User: What is the target, and where does the binder sit on it?

Advisor: It is bacterial 6-carboxy-5,6,7,8-tetrahydropterin synthase. The site is a histidine-rich surface made mostly of strands and loops. All structures and outcomes here are computed rather than measured, so every statement about binding is a prediction.

User: The target sequence is: MKIHHIQLSASYDIYASHILKNPKWNAQKNKKVFGHCARLHGHQYRAIVTVAGKINSESGMLINGYDLDALVKKHILEYLDHHHLNEADPFFKTHLPTAEWIAVFIFKKLKNKLPKNCKLTKVRVYETPNLYVDYPN

The starting binder, a 68-residue minibinder, is: GPGYMNKEEFLALALAKIRRNKSKGWARLIVGMWRYFSEENKKEALEVLREVFSPEEMAKIEKAIAKR

Folding the sequences together gives this model.
């Protein structure tokens, strides 16, 4: 009997504001590194979560898409979507809310919330339509 | 939408979404950004919020603003 492994990806829009400024740097270094990003600004982010596992022979699914959406809404979107990220979660007290750290945040917050037959393998965060980061890969 | 919307562009987007959709999410975001707004920004935002939200809803929004 052949066991089929699959990956499922789901896409979520996040509107958020943030400020990118390192408090350990003087104003000149912050301006050089972050430019206008050191002032309040916003993005329409797109987050893509990828889960992997075996296709269930009885349902034909890896995970019900509605169940995945509910988990992402509960554990991710409630914290990030329509929030000022610098103050959205204690994680961002010690990590600048860059696309990189947003991807790490999403991965950490979601990885242990999935059914045991599903593994979170990647989070992709588009900061713009043309620019994304992947975590962990 | 490019990868950057400055404060004024983002506020304009938020206010448009509030007028069009009575969006509580965009209202929450305005509250989150509140302390970074000029007095002119705050006046404009309050005008739109009061136009769209009921007195009961507006009372909750104003309470949230007071915490900022």
């Amino acid at each position: 009997m052949k066991i089929h492994h699959i990956q499922l990806s789901a896409s979520y829009d996040i509107y958020a504001s943030h400020i990118l400024k390192n408090p350990k740097w003087n104003a000149q270094k912050n301006k050089k590194v972050f430019g206008h990003c050191a002032r309040l600004h916003g993005h329409q982010y797109r987050a893509i979560v990828t889960v992997a596992g075996k296709i269930n022979s009885e349902s034909g699914m890896l995970i019900n898409g509605y169940d995945l959406d509910a988990l992402v809404k509960k554990h991710i979107l409630e914290y990030l979507d329509h929030h000022h990220l610098n103050e959205a979660d204690p994680f961002f007290k010690t990590h600048l809310p860059t696309a990189e750290w947003i991807a790490v945040f999403i991965f950490k917050k979601l990885k242990n919330k999935l059914p045991k037959n599903c593994k979170l393998t990647k989070v992709r965060v588009y900061e713009t339509p043309n620019l994304y980061v992947d975590y962990p890969n | 939408g490019p990868g950057y919307m400055n404060k004024e562009e983002f506020l304009a987007l938020a206010l448009a979404k509030i007028r069009r959709n009575k969006s509580k999410g965009w209202a929450r975001l305005i509250v989150g950004m509140w302390r970074y707004f000029s007095e002119e920004n705050k006046k404009e935002a309050l005008e739109v919020l009061r136009e769209v939200f009921s007195p009961e809803e507006m009372a909750k929004i104003e309470k949230a603003i007071a915490k900022r």

The first step is L13→Y, in the binder's first helix, where the leucine rests against target Y15. How does it fare?

Advisor: It is predicted to fare worse. The tyrosine still meets Y15, while binder G3 gains a backbone hydrogen bond to target Q44 and binder M5 loses target H43. The larger ring may fit less comfortably, though the contacts do not settle it.

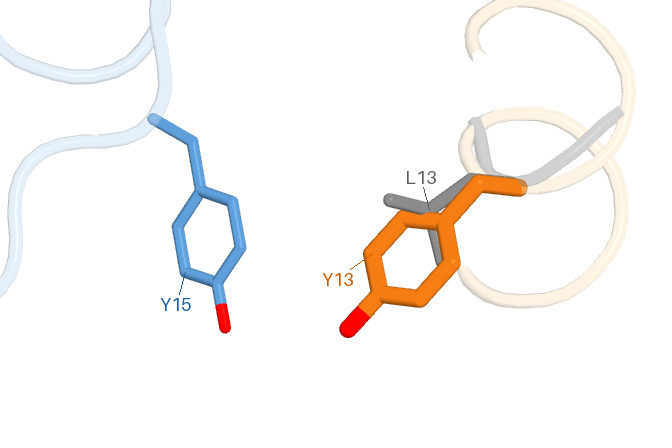
L13→Y beside target Y15, with the old side chain gray, the new one orange and target residues blue. The close-ups each come from a single predicted structure, whose polar contacts are dashed; the text goes by what most predictions agree on, which may be fewer bonds.

User: G1→A changes the binder's N-terminal residue, which has no steady contact. Should it bind worse than the working design?

Advisor: No, it should bind about the same in the model. Alanine makes no lasting contact either, so its methyl group probably has little to affect.

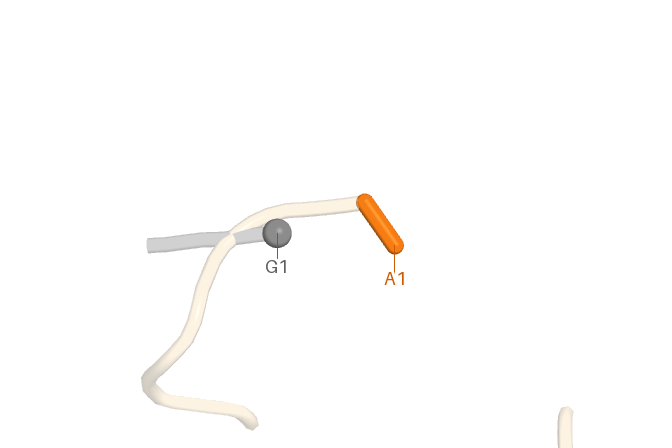
G1→A, with no target residue near enough to draw.

User: Y36→D replaces a tyrosine in the binder's second helix that lies against target I19, L40 and H84. Is binding enhanced?

Advisor: No, predicted binding is essentially unaltered. Aspartate keeps only L40, but binder F37 now reaches L40 too, and the binder's strand shifts its contacts as in the first step. These adjustments may offset the missing ring. The starting binder remains the working design.

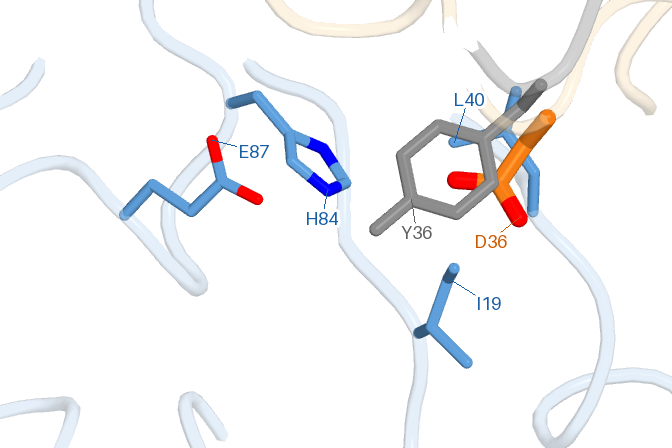
Y36→D with target I19, L40, H84 and E87.

User: L29, in the same helix, nestles against target H82 and H83. With L29→V as the only difference, would binding stay the same?

Advisor: No, it is predicted to fall sharply. Valine touches both histidines, and contacts even appear elsewhere, such as binder P2 with target P129, so lost partners are not the explanation. Valine is shorter and branches next to the backbone, which may fill the space poorly and suits a helix less well.

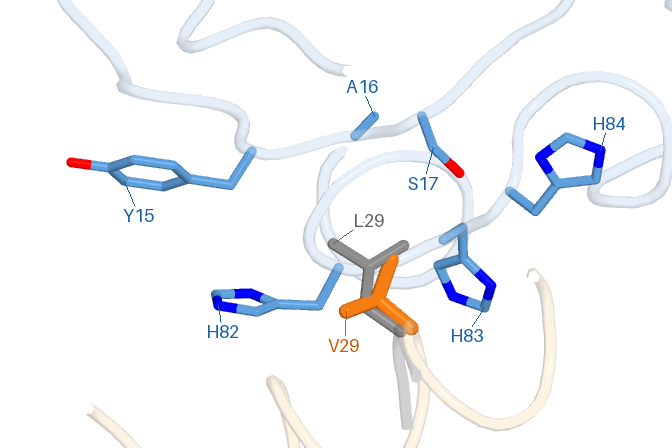
L29→V with target Y15, A16, S17 and H82 to H84.

User: Evaluate G25→K, also in the second helix, where the glycine only grazes target H82.

Advisor: Predicted affinity increases. Lysine lies against H82, and binder P2 picks up target P129. The long side chain probably covers histidine surface that glycine leaves bare, and may steady the helix too. The working design now carries K25.

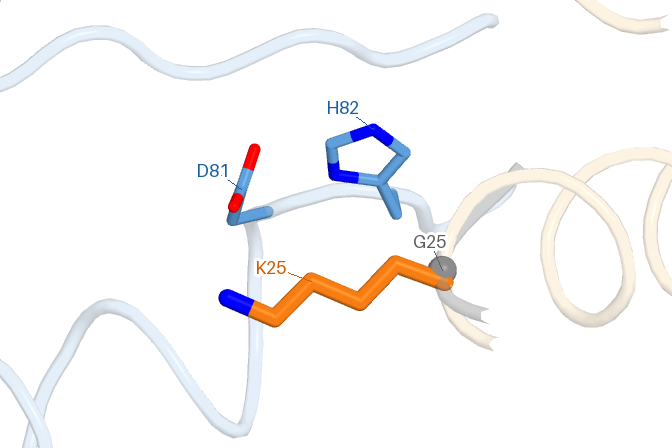
G25→K near target D81 and H82.

User: Y4, on the binder's short strand, contacts target H36, H41 and H43. Where does Y4→P stand relative to the working design?

Advisor: Level with it, by prediction. Proline keeps only H43, and binder G3 loses its backbone hydrogen bond to that residue. The tyrosine ring apparently contributes less than its contacts suggest. Y4 stays.

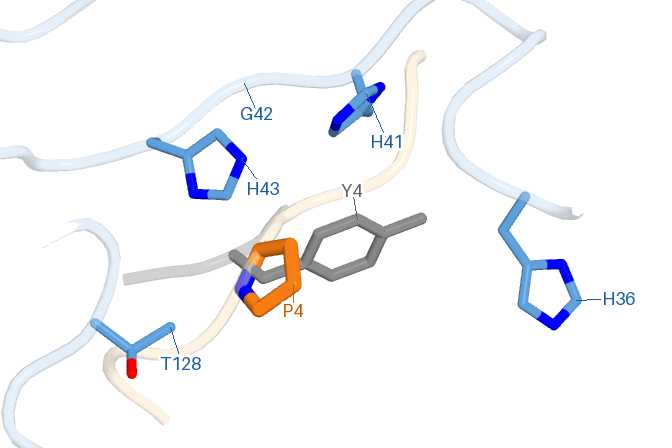
Y4→P with target H36, H41, G42, H43 and T128.

User: R28, in the second helix, hydrogen-bonds to the backbone of target D81 and H82 and leans on H83. How does R28→Y fare?

Advisor: It fares worse in the prediction. Tyrosine finds no stable contact. Arginine's flexible reach and hydrogen-bond donors suit backbone carbonyls, and a rigid ring probably cannot do that job.

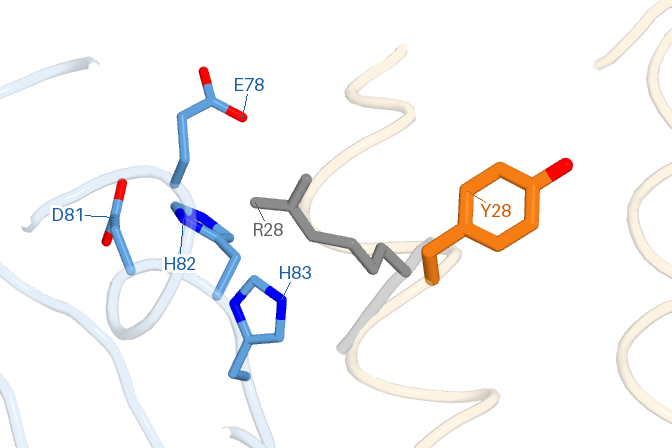
R28→Y near target E78, D81, H82 and H83.

User: Now R28→Y comes with R35→A. R28 holds that same target loop, and R35 forms a salt bridge with target E87. Should the pair bind worse?

Advisor: Yes, it is expected to bind worse than the working design. Neither new residue engages the target. R28→Y alone gives a similar setback, so there is no clear added cost from losing the salt bridge.

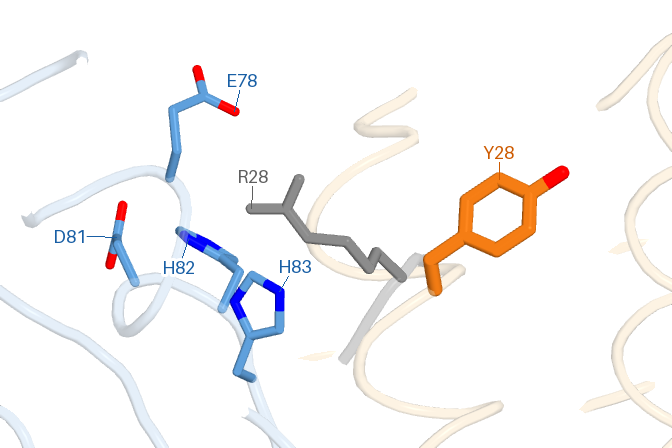
R28→Y from the paired replacement, near target E78, D81, H82 and H83.

User: This step joins R28→Y, at the arginine bonded to target D81 and H82, with M5→L. Binder M5 makes a backbone hydrogen bond with target G42 and touches H43. Is binding enhanced?

Advisor: No, predicted binding is greatly diminished, and the binder has no reliable modelled placement, so new contacts cannot be read. The drop exceeds that of R28→Y alone, suggesting that branched leucine substitutes poorly for flexible methionine, at least in this pairing.

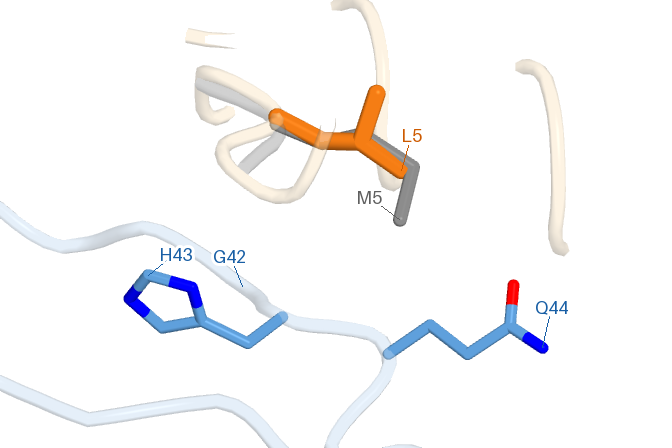
M5→L with target G42, H43 and Q44.

User: Consider Y4→L with M33→W. Y4 meets target H36, H41 and H43, while M33, in the second helix, meets target S17 and L40. Would binding remain the same?

Advisor: No, it is predicted to decrease greatly, and the model cannot place the binder with confidence. Since position 4 tolerates proline, crowding by tryptophan is the likelier cause, but neither replacement is tried alone.

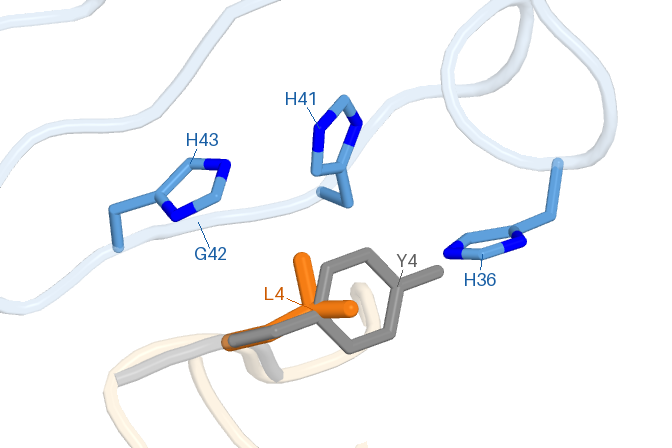
Y4→L with target H36, H41, G42 and H43.

User: Evaluate P2→I with F37→L, both in binder loops. P2 touches target P129, and F37 has no steady contact.

Advisor: Computed affinity increases. I2 spreads across target R46, Y126, T128 and P129, while L37 stays off the target. Binder G3 loses its bond to target H43, and binder M33 loses target S17. Isoleucine's wider nonpolar contact is a plausible reason, although the two replacements cannot be credited separately. Both join K25 in the working design.

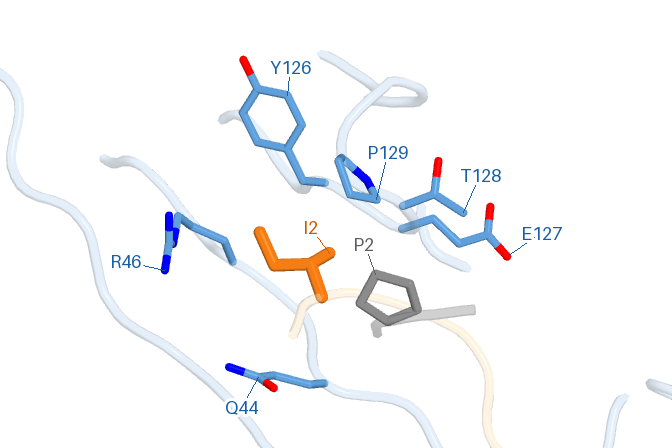
P2→I, with the old binder overlaid on the new pose, near target Q44, R46 and Y126 to P129.

User: Next come G1→D and W26→Y. G1 now just brushes target Q44. W26, in the second helix, sits against target Y15 and H82 and hydrogen-bonds to H82. Where does this variant stand?

Advisor: Far behind the working design, as modelled. D1 still only skims Q44. Y26 touches H82 but loses the hydrogen bond and Y15. Among other shifts, binder L13 also leaves Y15, and binder Y4 and M5 leave target H43. Tryptophan's broad ring may be needed to span Y15 and H82, though the new charge at position 1 could share the blame.

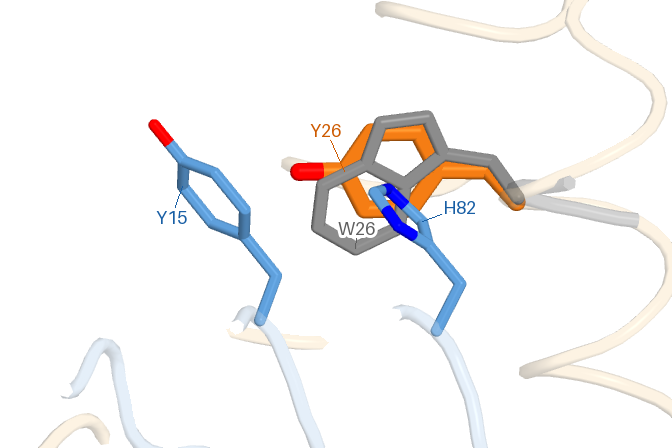
W26→Y with target Y15 and H82.

User: Y4 currently contacts target H41 and H43, and L29 contacts target H82 and H83. How does Y4→N with L29→I fare?

Advisor: The prediction is that it fares worse. N4 keeps only H43, which binder M5 loses and binder G3 regains. I29 keeps both histidines and adds target A16 and S17. Isoleucine branches near the backbone as valine does, so that shape may be unwelcome at 29, but the asparagine's part is unresolved.

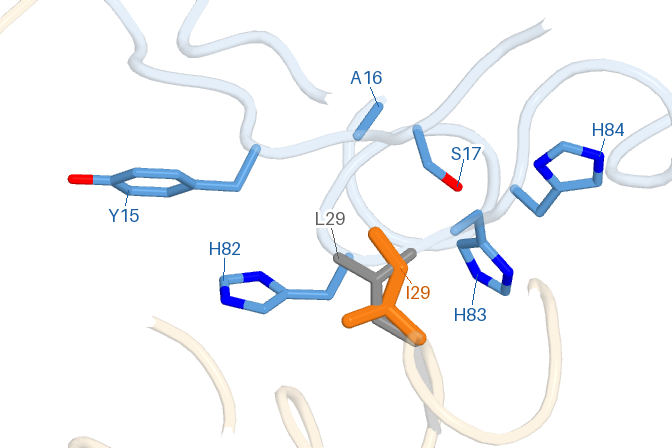
L29→I with target Y15, A16, S17 and H82 to H84.

User: E8→D shortens an acidic residue in the first helix that has no steady target contact. Should it bind worse?

Advisor: No, predicted binding is about the same. Aspartate keeps the charge and likewise stays clear of the target, which probably explains the indifference. E8 is retained.

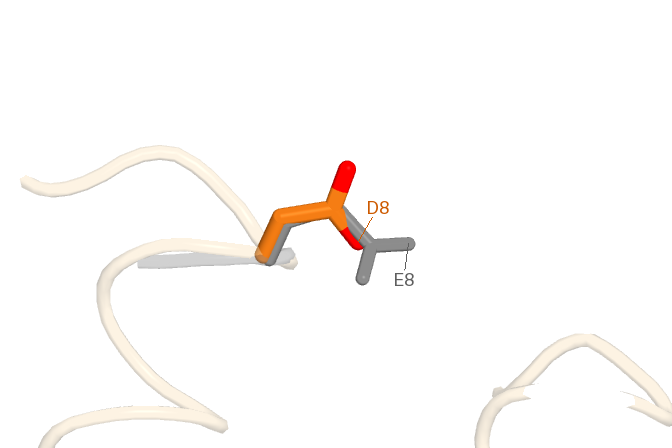
E8→D, with no target residue close enough to show.

User: Y4→R replaces the ring lying against target H41 and H43. Is binding enhanced?

Advisor: No, it is essentially unchanged in the model. Arginine keeps H43, gives up H41 and forms a salt bridge with target E127. The trade may simply be even, or, as proline suggests, this side chain may matter little. The working design keeps Y4.

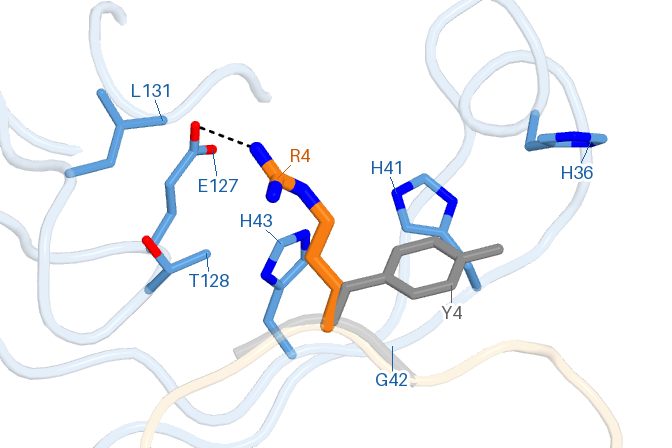
Y4→R with target H36, H41, H43, E127 and T128.

User: M5 pairs its backbone with target G42 and rests its side chain on H43. With M5→A alone, would binding remain the same?

Advisor: No, it is predicted to decrease. The G42 bond survives, but the H43 contact goes. Binder I2 loses target R46 and Y126, and binder G3 trades its bond with target Q44 for one with H43. Methionine's side chain seems to help position the whole N-terminal segment.

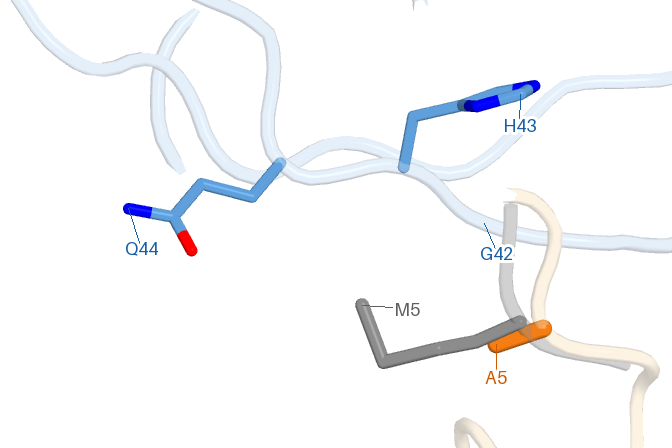
M5→A with target G42, H43 and Q44.

User: Evaluate K7→L with M33→K. K7, in the first helix, and M33, in the second, both press against target L40.

Advisor: Predicted affinity decreases steeply, and no dependable bound arrangement emerges. Putting a charge at position 33 against nonpolar L40 is a plausible cause, but K7→L may contribute as well.

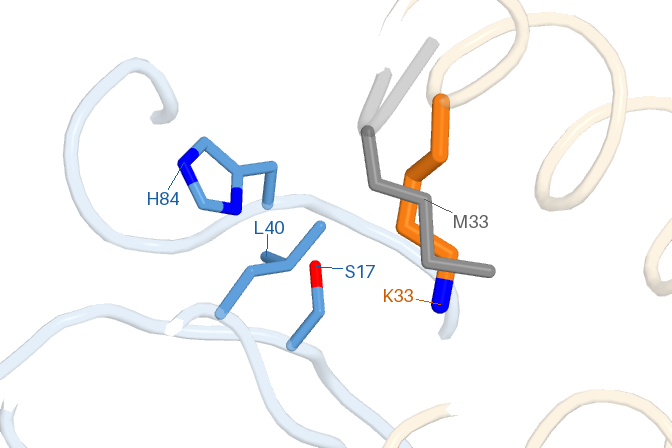
M33→K with target S17, L40 and H84.

User: Which design is best overall?

Advisor: The working design with P2→I, G25→K and F37→L. It is predicted to bind better than the starting binder, and its interface is modelled with confidence.

Its sequence is: GIGYMNKEEFLALALAKIRRNKSKKWARLIVGMWRYLSEENKKEALEVLREVFSPEEMAKIEKAIAKR

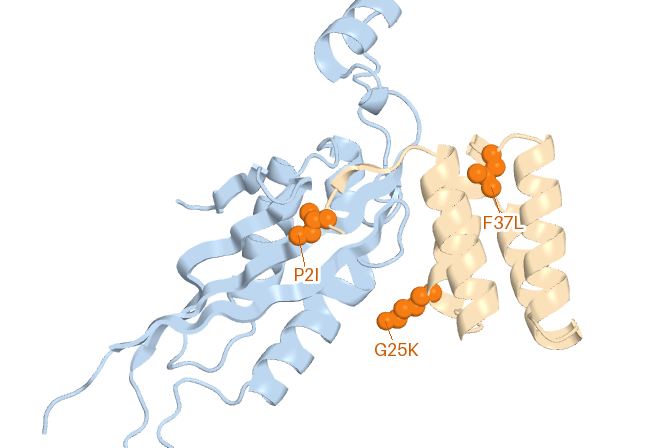
The final complex, with the target pale blue, the binder pale orange and side chains that differ from the start as orange spheres.

User: What does this target want from a binder?

Advisor: The predictions favor a binder that holds two regions. On the target's D81 to H83 loop, they favor arginine at binder position 28 to bond with the backbone, leucine at 29 against the histidines and lysine rather than glycine at 25. Tryptophan at 26 probably matters for bridging to target Y15, which leucine at 13 also touches.

Along target G42 to Q44, they favor backbone pairing by a short binder strand with methionine at 5, and probably isoleucine at 2 reaching target Y126 to P129. Between these regions, binder F10 covers target A16, S17 and G42, though it is never varied, and binder K7 and M33 flank target L40.

Binder positions 1, 4, 8 and 36 tolerate the single replacements tried. The predictions argue against tyrosine at 13 or 28, valine at 29 and alanine at 5. With less certainty, because the evidence comes from pairs, they also disfavor leucine at 5, tyrosine at 26, isoleucine at 29 and bulk or charge at 33.